The target is single-stranded DNA-binding protein from Photobacterium.

Target sequence: MIVLARINDKDDIEKKTNTNTNTGESRDSGIVKLQLFNPSEVVEARISPELWDAFGGGSDLVKLIDKKVEFKIQHVERSFAGDGGKHVSFSGYHLLGIPTLEAKA

Starting nanobody, numbered sequentially along its chain: EVQLLESGGGEVQPGGSLRLSCAASGSTYDEYFDSWYRQAPGKQREWVSTIPDGGITYYAESVKGRFTISRDNAKNTLYLQMSSLRAEDTAVYYCARIEFTGLEESDKKTYWGQGTLVTVKP

A model of the two together, with the target as the first chain:
Amino acid sequence: MIVLARINDKDDIEKKTNTNTNTGESRDSGIVKLQLFNPSEVVEARISPELWDAFGGGSDLVKLIDKKVEFKIQHVERSFAGDGGKHVSFSGYHLLGIPTLEAKA
Amino acid sequence: EVQLLESGGGEVQPGGSLRLSCAASGSTYDEYFDSWYRQAPGKQREWVSTIPDGGITYYAESVKGRFTISRDNAKNTLYLQMSSLRAEDTAVYYCARIEFTGLEESDKKTYWGQGTLVTVKP
């Protein structure tokens, strides 16, 4: 879905680093807090390692601070089979792409 | 390639306590579920507990109130604190990790440890 949102501060952009302790290789991902409107609320969206790299390691998100832009996000549901095979579900938001600031022609 | 290594198993009297550990290495993904399973001799493997990313924990009814799952993200280590142990808890305990590599249902890979034995003496 597409939401109109604002990143309020650089502290709303969090880098997560995961290191392969066998090889020393690291891979970065992120979480961004998005201020929504109508109604006003803050949601967290997970940023995949591939997308985080496409944001220049988060630098392109910093450029969006204080700007109302359209973010493409997805509500993702994950589940596992618990007692007696009964499914337990939980969900979160994922960022799907780099927002564009282009005005409509 | 994720590697999972369980430790902390052993022999204990009924009513006793043990803490199992599962050290994860080789992972660079940031979204995953960690779980404990157990298998008693001659029985099917059963789910014990799951900790998804986000901190909400889930337990099988048979262990609820006696077992606590936790994770230390800085050490990439999963724990199972077991208390009030009973003979029926005797099993090989396995940790498992499901890594999510994308947004689609098929974008996941499951890894298993080799197990650690817990024996509760009658």

All structures and binding outcomes here are computed predictions, untested by experiment.

## Round 1

Problem: What does Tyr59→Phe/Leu103→Asp, in the binder's CDR2 and CDR3, do?

Solution: Computed binding goes down, so the starting design remains the template for further mutations. Leu103 rests against target Val76 and His94, whereas Asp only hydrogen-bonds to His94. Position 59 hardly reaches the target either way, making lost hydrophobic packing the likelier cause.

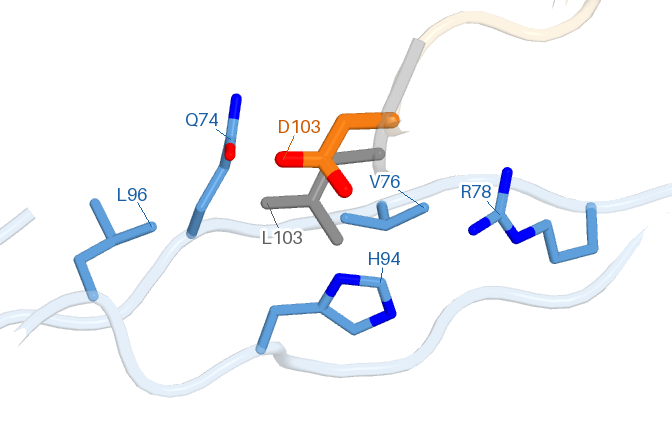
Leu103→Asp, with the old side chain gray, the new one orange, and target residues including Val76 and His94 blue. In every panel, a dashed line is a polar contact in that particular model; the text goes by what most predictions agree on, which may be fewer bonds.

## Round 2

Problem: How does Phe33→Glu/Tyr58→Arg, in CDR1 and CDR2, fare?

Solution: It is predicted to bind more weakly. Phe33 contacts target Arg78, Ser79, Phe80 and Phe90, while Glu offers just a hydrogen bond to Ser89. Arg58 keeps target Phe80 but trades Val88 for His87. Charges probably suit this largely nonpolar patch poorly.

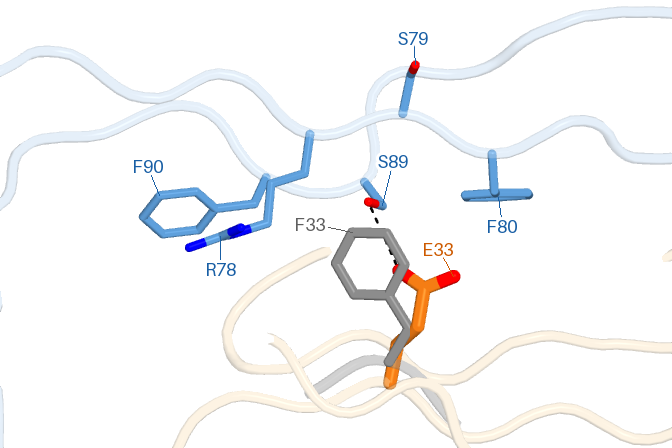
Phe33→Glu beside target Phe80, Ser89 and Phe90.

## Round 3

Problem: What if two glycines gain side chains, through Gly26→Leu/Gly102→Ala?

Solution: The modelled interface deteriorates. Ala102 preserves the backbone hydrogen bond to target Arg78. Leu26 replaces a backbone bond to target Asn20 with packing against Asn18 and Asn20, and binder Thr28 loses target Asn20 and Arg27, suggesting a disturbed CDR1.

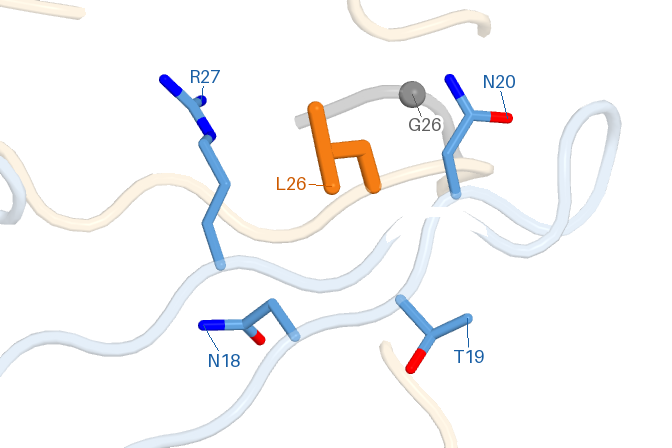
Gly26→Leu near target Asn18 and Asn20, with the old binder laid onto the new pose.

## Round 4

Problem: Does Tyr29→Pro/Phe100→Tyr, in CDR1 and CDR3, help or hurt?

Solution: This variant is predicted to bind worse. Position 29 stays peripheral, and either ring at 100 lies against target Arg78. Binder Asp30 loses its hydrogen bond to target Ser29, but other contacts form, leaving no clear explanation.

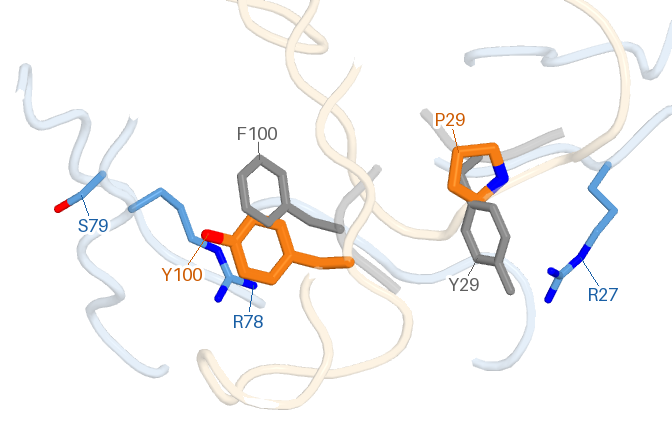
Tyr29→Pro/Phe100→Tyr with target Arg27, Arg78 and Ser79.

## Round 5

Problem: What follows from Tyr29→Gln/Glu105→Ser, in the same loops?

Solution: Computed binding goes up, and this becomes the template. Neither position engages the target much, before or after. However, binder Thr28 gains packing against target Glu25 and Ser26, so the benefit may be indirect. Binder Asp30 again loses its bond to target Ser29, which therefore seems dispensable.

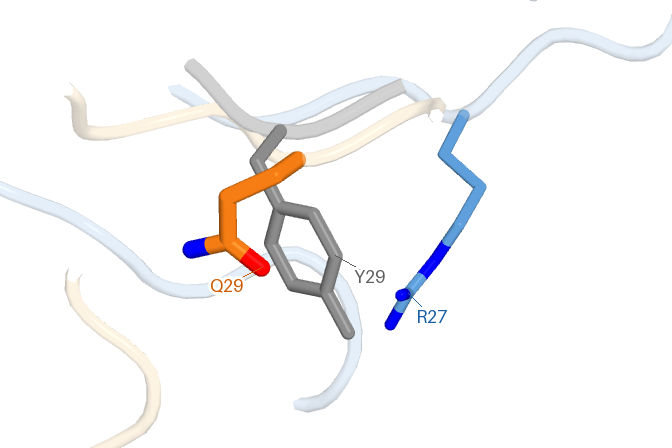
Tyr29→Gln near target Arg27.

## Round 6

Problem: Where does Gln29→Phe/Ile98→Leu take the new template?

Solution: Toward weaker predicted binding. In CDR3, residue 98 only grazes the target in either form. Phe29 makes no lasting contact, while binder Gln3, Gly26 and Thr28 lose target Asn22, Asn20 and Asn18, respectively. The ring may unsettle its loop.

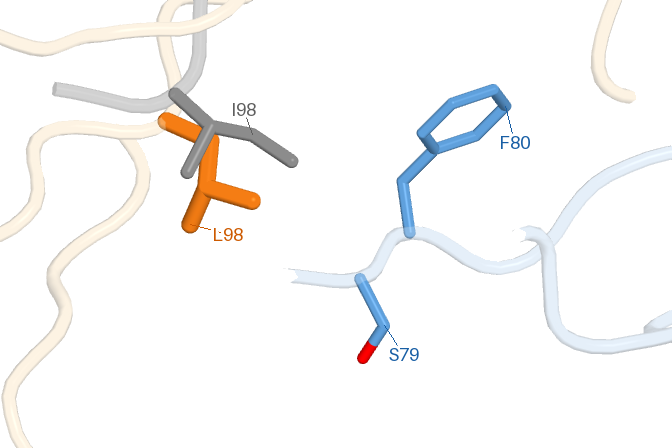
Ile98→Leu beside target Ser79 and Phe80.

## Round 7

Problem: What happens with two smaller side chains, Phe33→Ile/Glu104→Ser?

Solution: The modelled interface improves, and both mutations are kept. Ile33 gives up target Arg78 and Ser79 but retains Phe80 and Phe90, and binder Phe100 now reaches Phe90 too. Residue 104 still only brushes target Arg78. A compact hydrophobe at 33 may let neighbours settle closer, though neither mutation is tested alone.

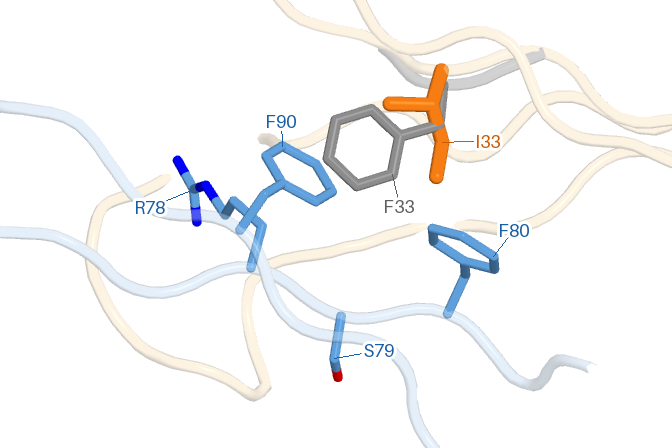
Phe33→Ile with target Arg78, Ser79, Phe80 and Phe90.

## Round 8

Problem: What should we expect from Thr28→Ser/Phe100→Trp?

Solution: Computed binding goes down sharply. Thr28 nestles against target Asn18 through Asn20 and Glu25 through Arg27; Ser, lacking its methyl group, merely skims Arg27. Binder Asp30 also loses a salt bridge to target Arg46. Trp100 keeps the same partners as Phe, which casts suspicion on position 28 without clearing the larger ring.

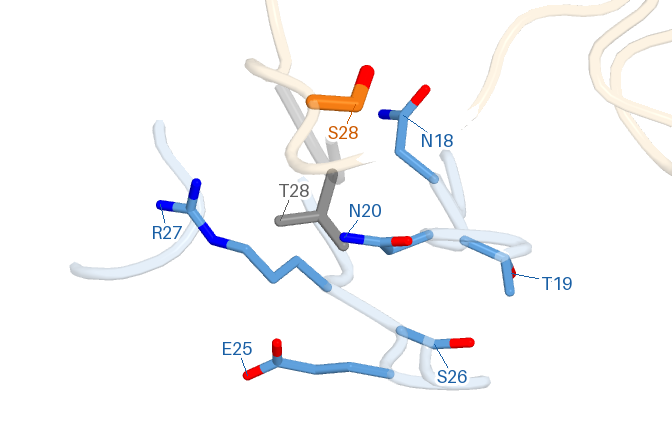
Thr28→Ser among target Asn18 to Asn20 and Glu25 to Arg27.

## Round 9

Problem: How about Asp53→Glu/Gly102→Gln, in CDR2 and CDR3?

Solution: The design is predicted to bind more weakly. Glu53 keeps the salt bridges to target Lys16 and Arg46, and Gln102 keeps the backbone bond to target Arg78. Binder residues 103 and 104 even add backbone bonds to that arginine, so the contacts do not explain the decline.

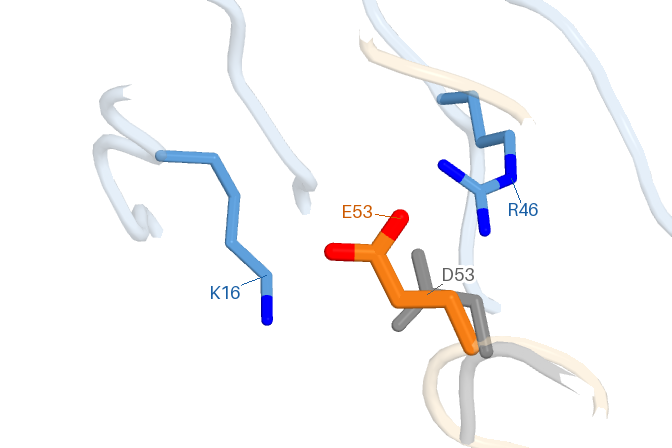
Asp53→Glu beside target Lys16 and Arg46.

## Round 10

Problem: What is the effect of Gln29→Tyr/Thr101→Ile?

Solution: The modelled interface deteriorates. Residue 29 remains marginal, and residue 101 has no stable partner in either form. Yet binder Ser25 loses its hydrogen bond to target Asn22, and Thr28 leaves target Asn18 and Thr19. Once more, an aromatic at 29 accompanies a loosened CDR1.

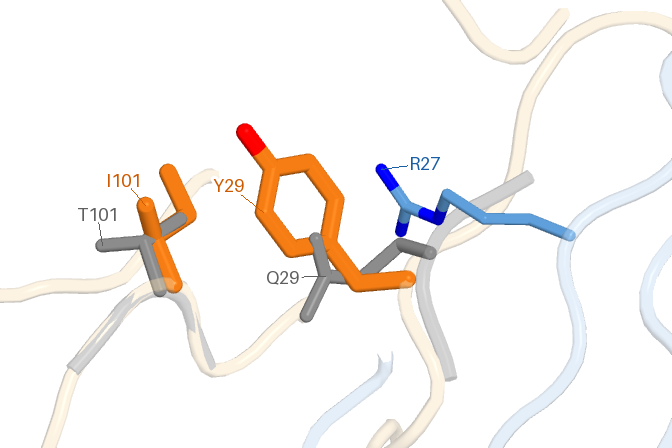
Gln29→Tyr/Thr101→Ile with target Arg27.

## Round 11

Problem: How does the template respond to Phe100→Tyr/Leu103→Val, both in CDR3?

Solution: It is predicted to bind far worse. Tyr100 holds target Arg78 but loses Phe90, perhaps because its hydroxyl fits poorly. Val103 keeps target Gln74, Val76 and His94 and adds Leu96. Binder Gly26 and Thr28 also lose contacts, and the blame cannot be assigned to one mutation.

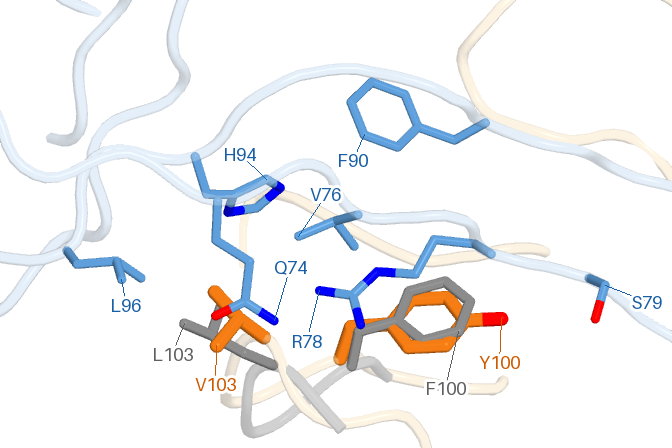
Phe100→Tyr/Leu103→Val with target Val76, Arg78, Phe90 and His94.

## Round 12

Problem: What if CDR1's glycine moves along one place, through Gly26→Met/Ser27→Gly?

Solution: Computed binding falls steeply. Met26 lacks glycine's backbone bond to target Asn20 and only grazes that region, while residue 27 stays peripheral. Binder Ser25 and Thr28 lose contacts too. Together with round 3, this suggests that glycine at 26 allows a backbone shape that larger residues resist.

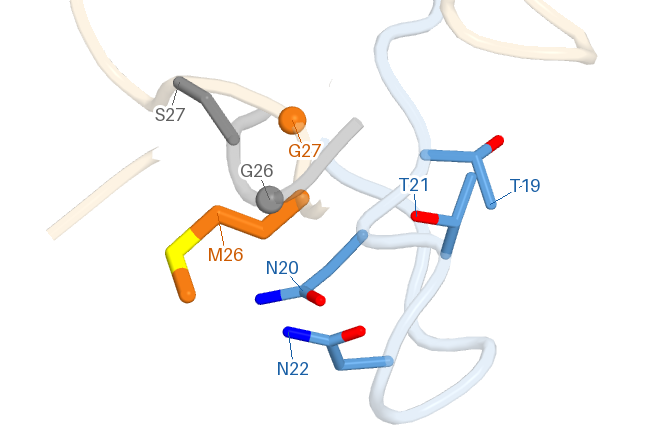
Gly26→Met/Ser27→Gly near target Thr19 to Asn22.

## Round 13

Problem: What does Leu103→Lys do on its own?

Solution: The mutant is predicted to bind more weakly. Like Leu, Lys lies against target Gln74, Val76 and His94, although binder Ser25 loses its bond to target Asn22. As with Asp earlier, placing a charge on this patch may be costly.

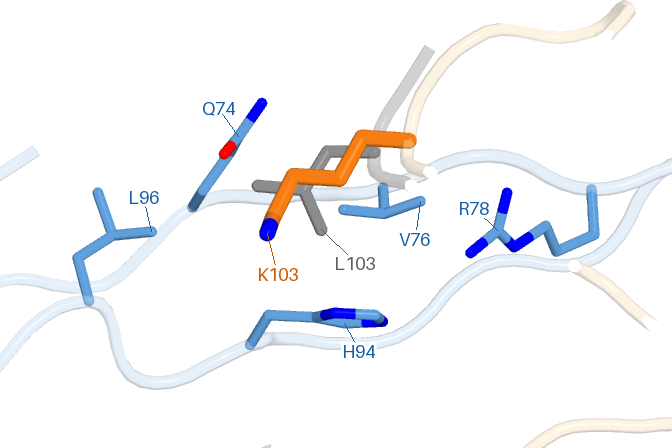
Leu103→Lys beside target Gln74, Val76 and His94.

## Round 14

Problem: And Phe100→Arg alone?

Solution: Predicted binding is far worse. Phe100 sits against target Arg78 and Phe90, but the mutant yields no reliable pose, so its contacts are unknown. Losing the ring and bringing a positive charge near Arg78 are plausible causes.

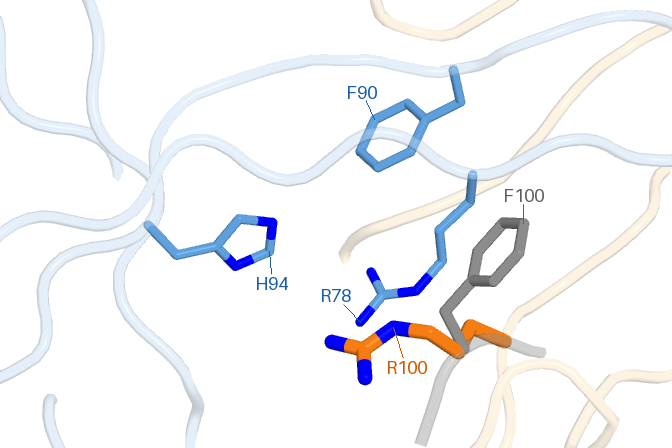
Phe100→Arg with target Arg78, Phe90 and His94.

## Round 15

Problem: What comes of Pro52→Leu, in CDR2?

Solution: The design is predicted to bind more tightly and becomes the template. Both residues touch target Phe90, so no new partner explains the gain. Leucine may cover that ring more fully, or relax the loop's backbone.

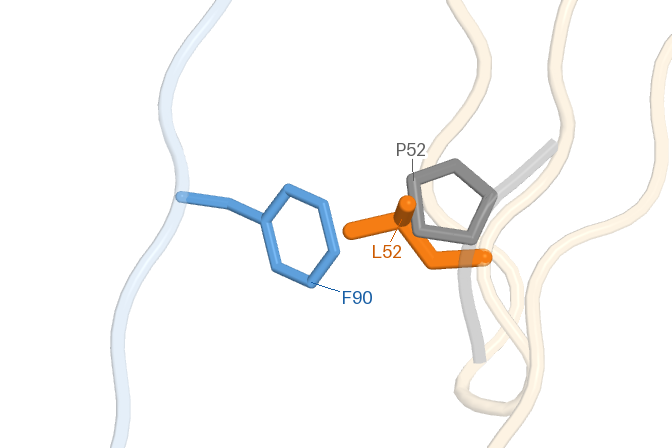
Pro52→Leu beside target Phe90.

## Round 16

Problem: How does Ile33→Met/Tyr58→Trp compare with this template?

Solution: Computed binding is about the same, and the pair is not kept. Met33 retains target Phe80 and Phe90, while Trp58 adds Phe90 to tyrosine's partners, Phe80 and Val88. The patch seems to tolerate other hydrophobic shapes without necessarily rewarding extra contact.

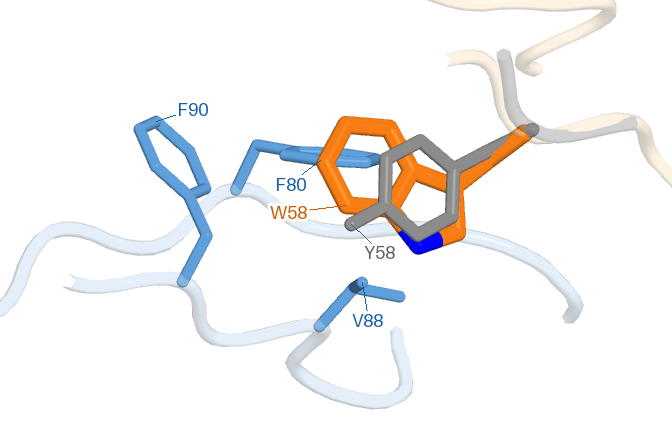
Tyr58→Trp with target Phe80, Val88 and Phe90.

## What the predictions favor

The best design comes from round 15. It carries Tyr29→Gln/Phe33→Ile/Pro52→Leu/Glu104→Ser/Glu105→Ser and is predicted to bind far better than the start, with a confidently modelled interface.

Final sequence: EVQLLESGGGEVQPGGSLRLSCAASGSTQDEYIDSWYRQAPGKQREWVSTILDGGITYYAESVKGRFTISRDNAKNTLYLQMSSLRAEDTAVYYCARIEFTGLSSSDKKTYWGQGTLVTVKP

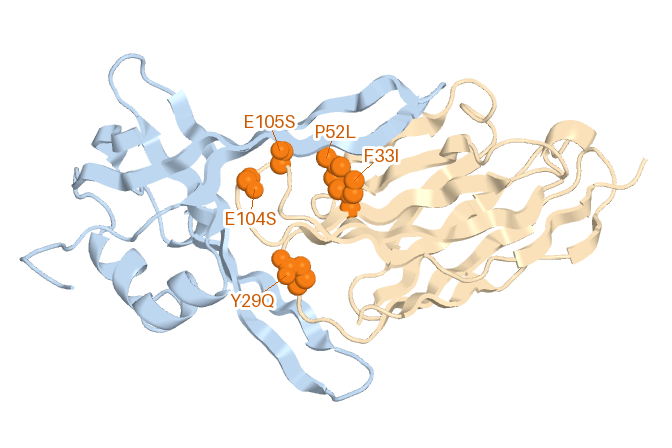
The final complex, with the target pale blue, the binder pale orange, and side chains that differ from the start as orange spheres.

The predictions favor hydrophobic cover for target Phe80, Val88 and Phe90, supplied by binder Ile33, Trp47, Leu52 and Tyr58. In CDR3, they favor Phe100 against target Arg78 and Phe90, and Leu103 against target Val76 and His94. The binder's acidic Glu31 and Asp53 complement target Arg78 and Arg46.

They also favor keeping binder Gly26 and Gly102, with their backbone hydrogen bonds, and the closely packed Thr28, with Gln beside it at 29. They disfavor charges at binder positions 33, 58, 100 and 103, bulk at 26, and aromatics at 29. Only the preferences at 52, 100 and 103 rest on single mutations; the rest are inferred from paired changes or modelled contacts.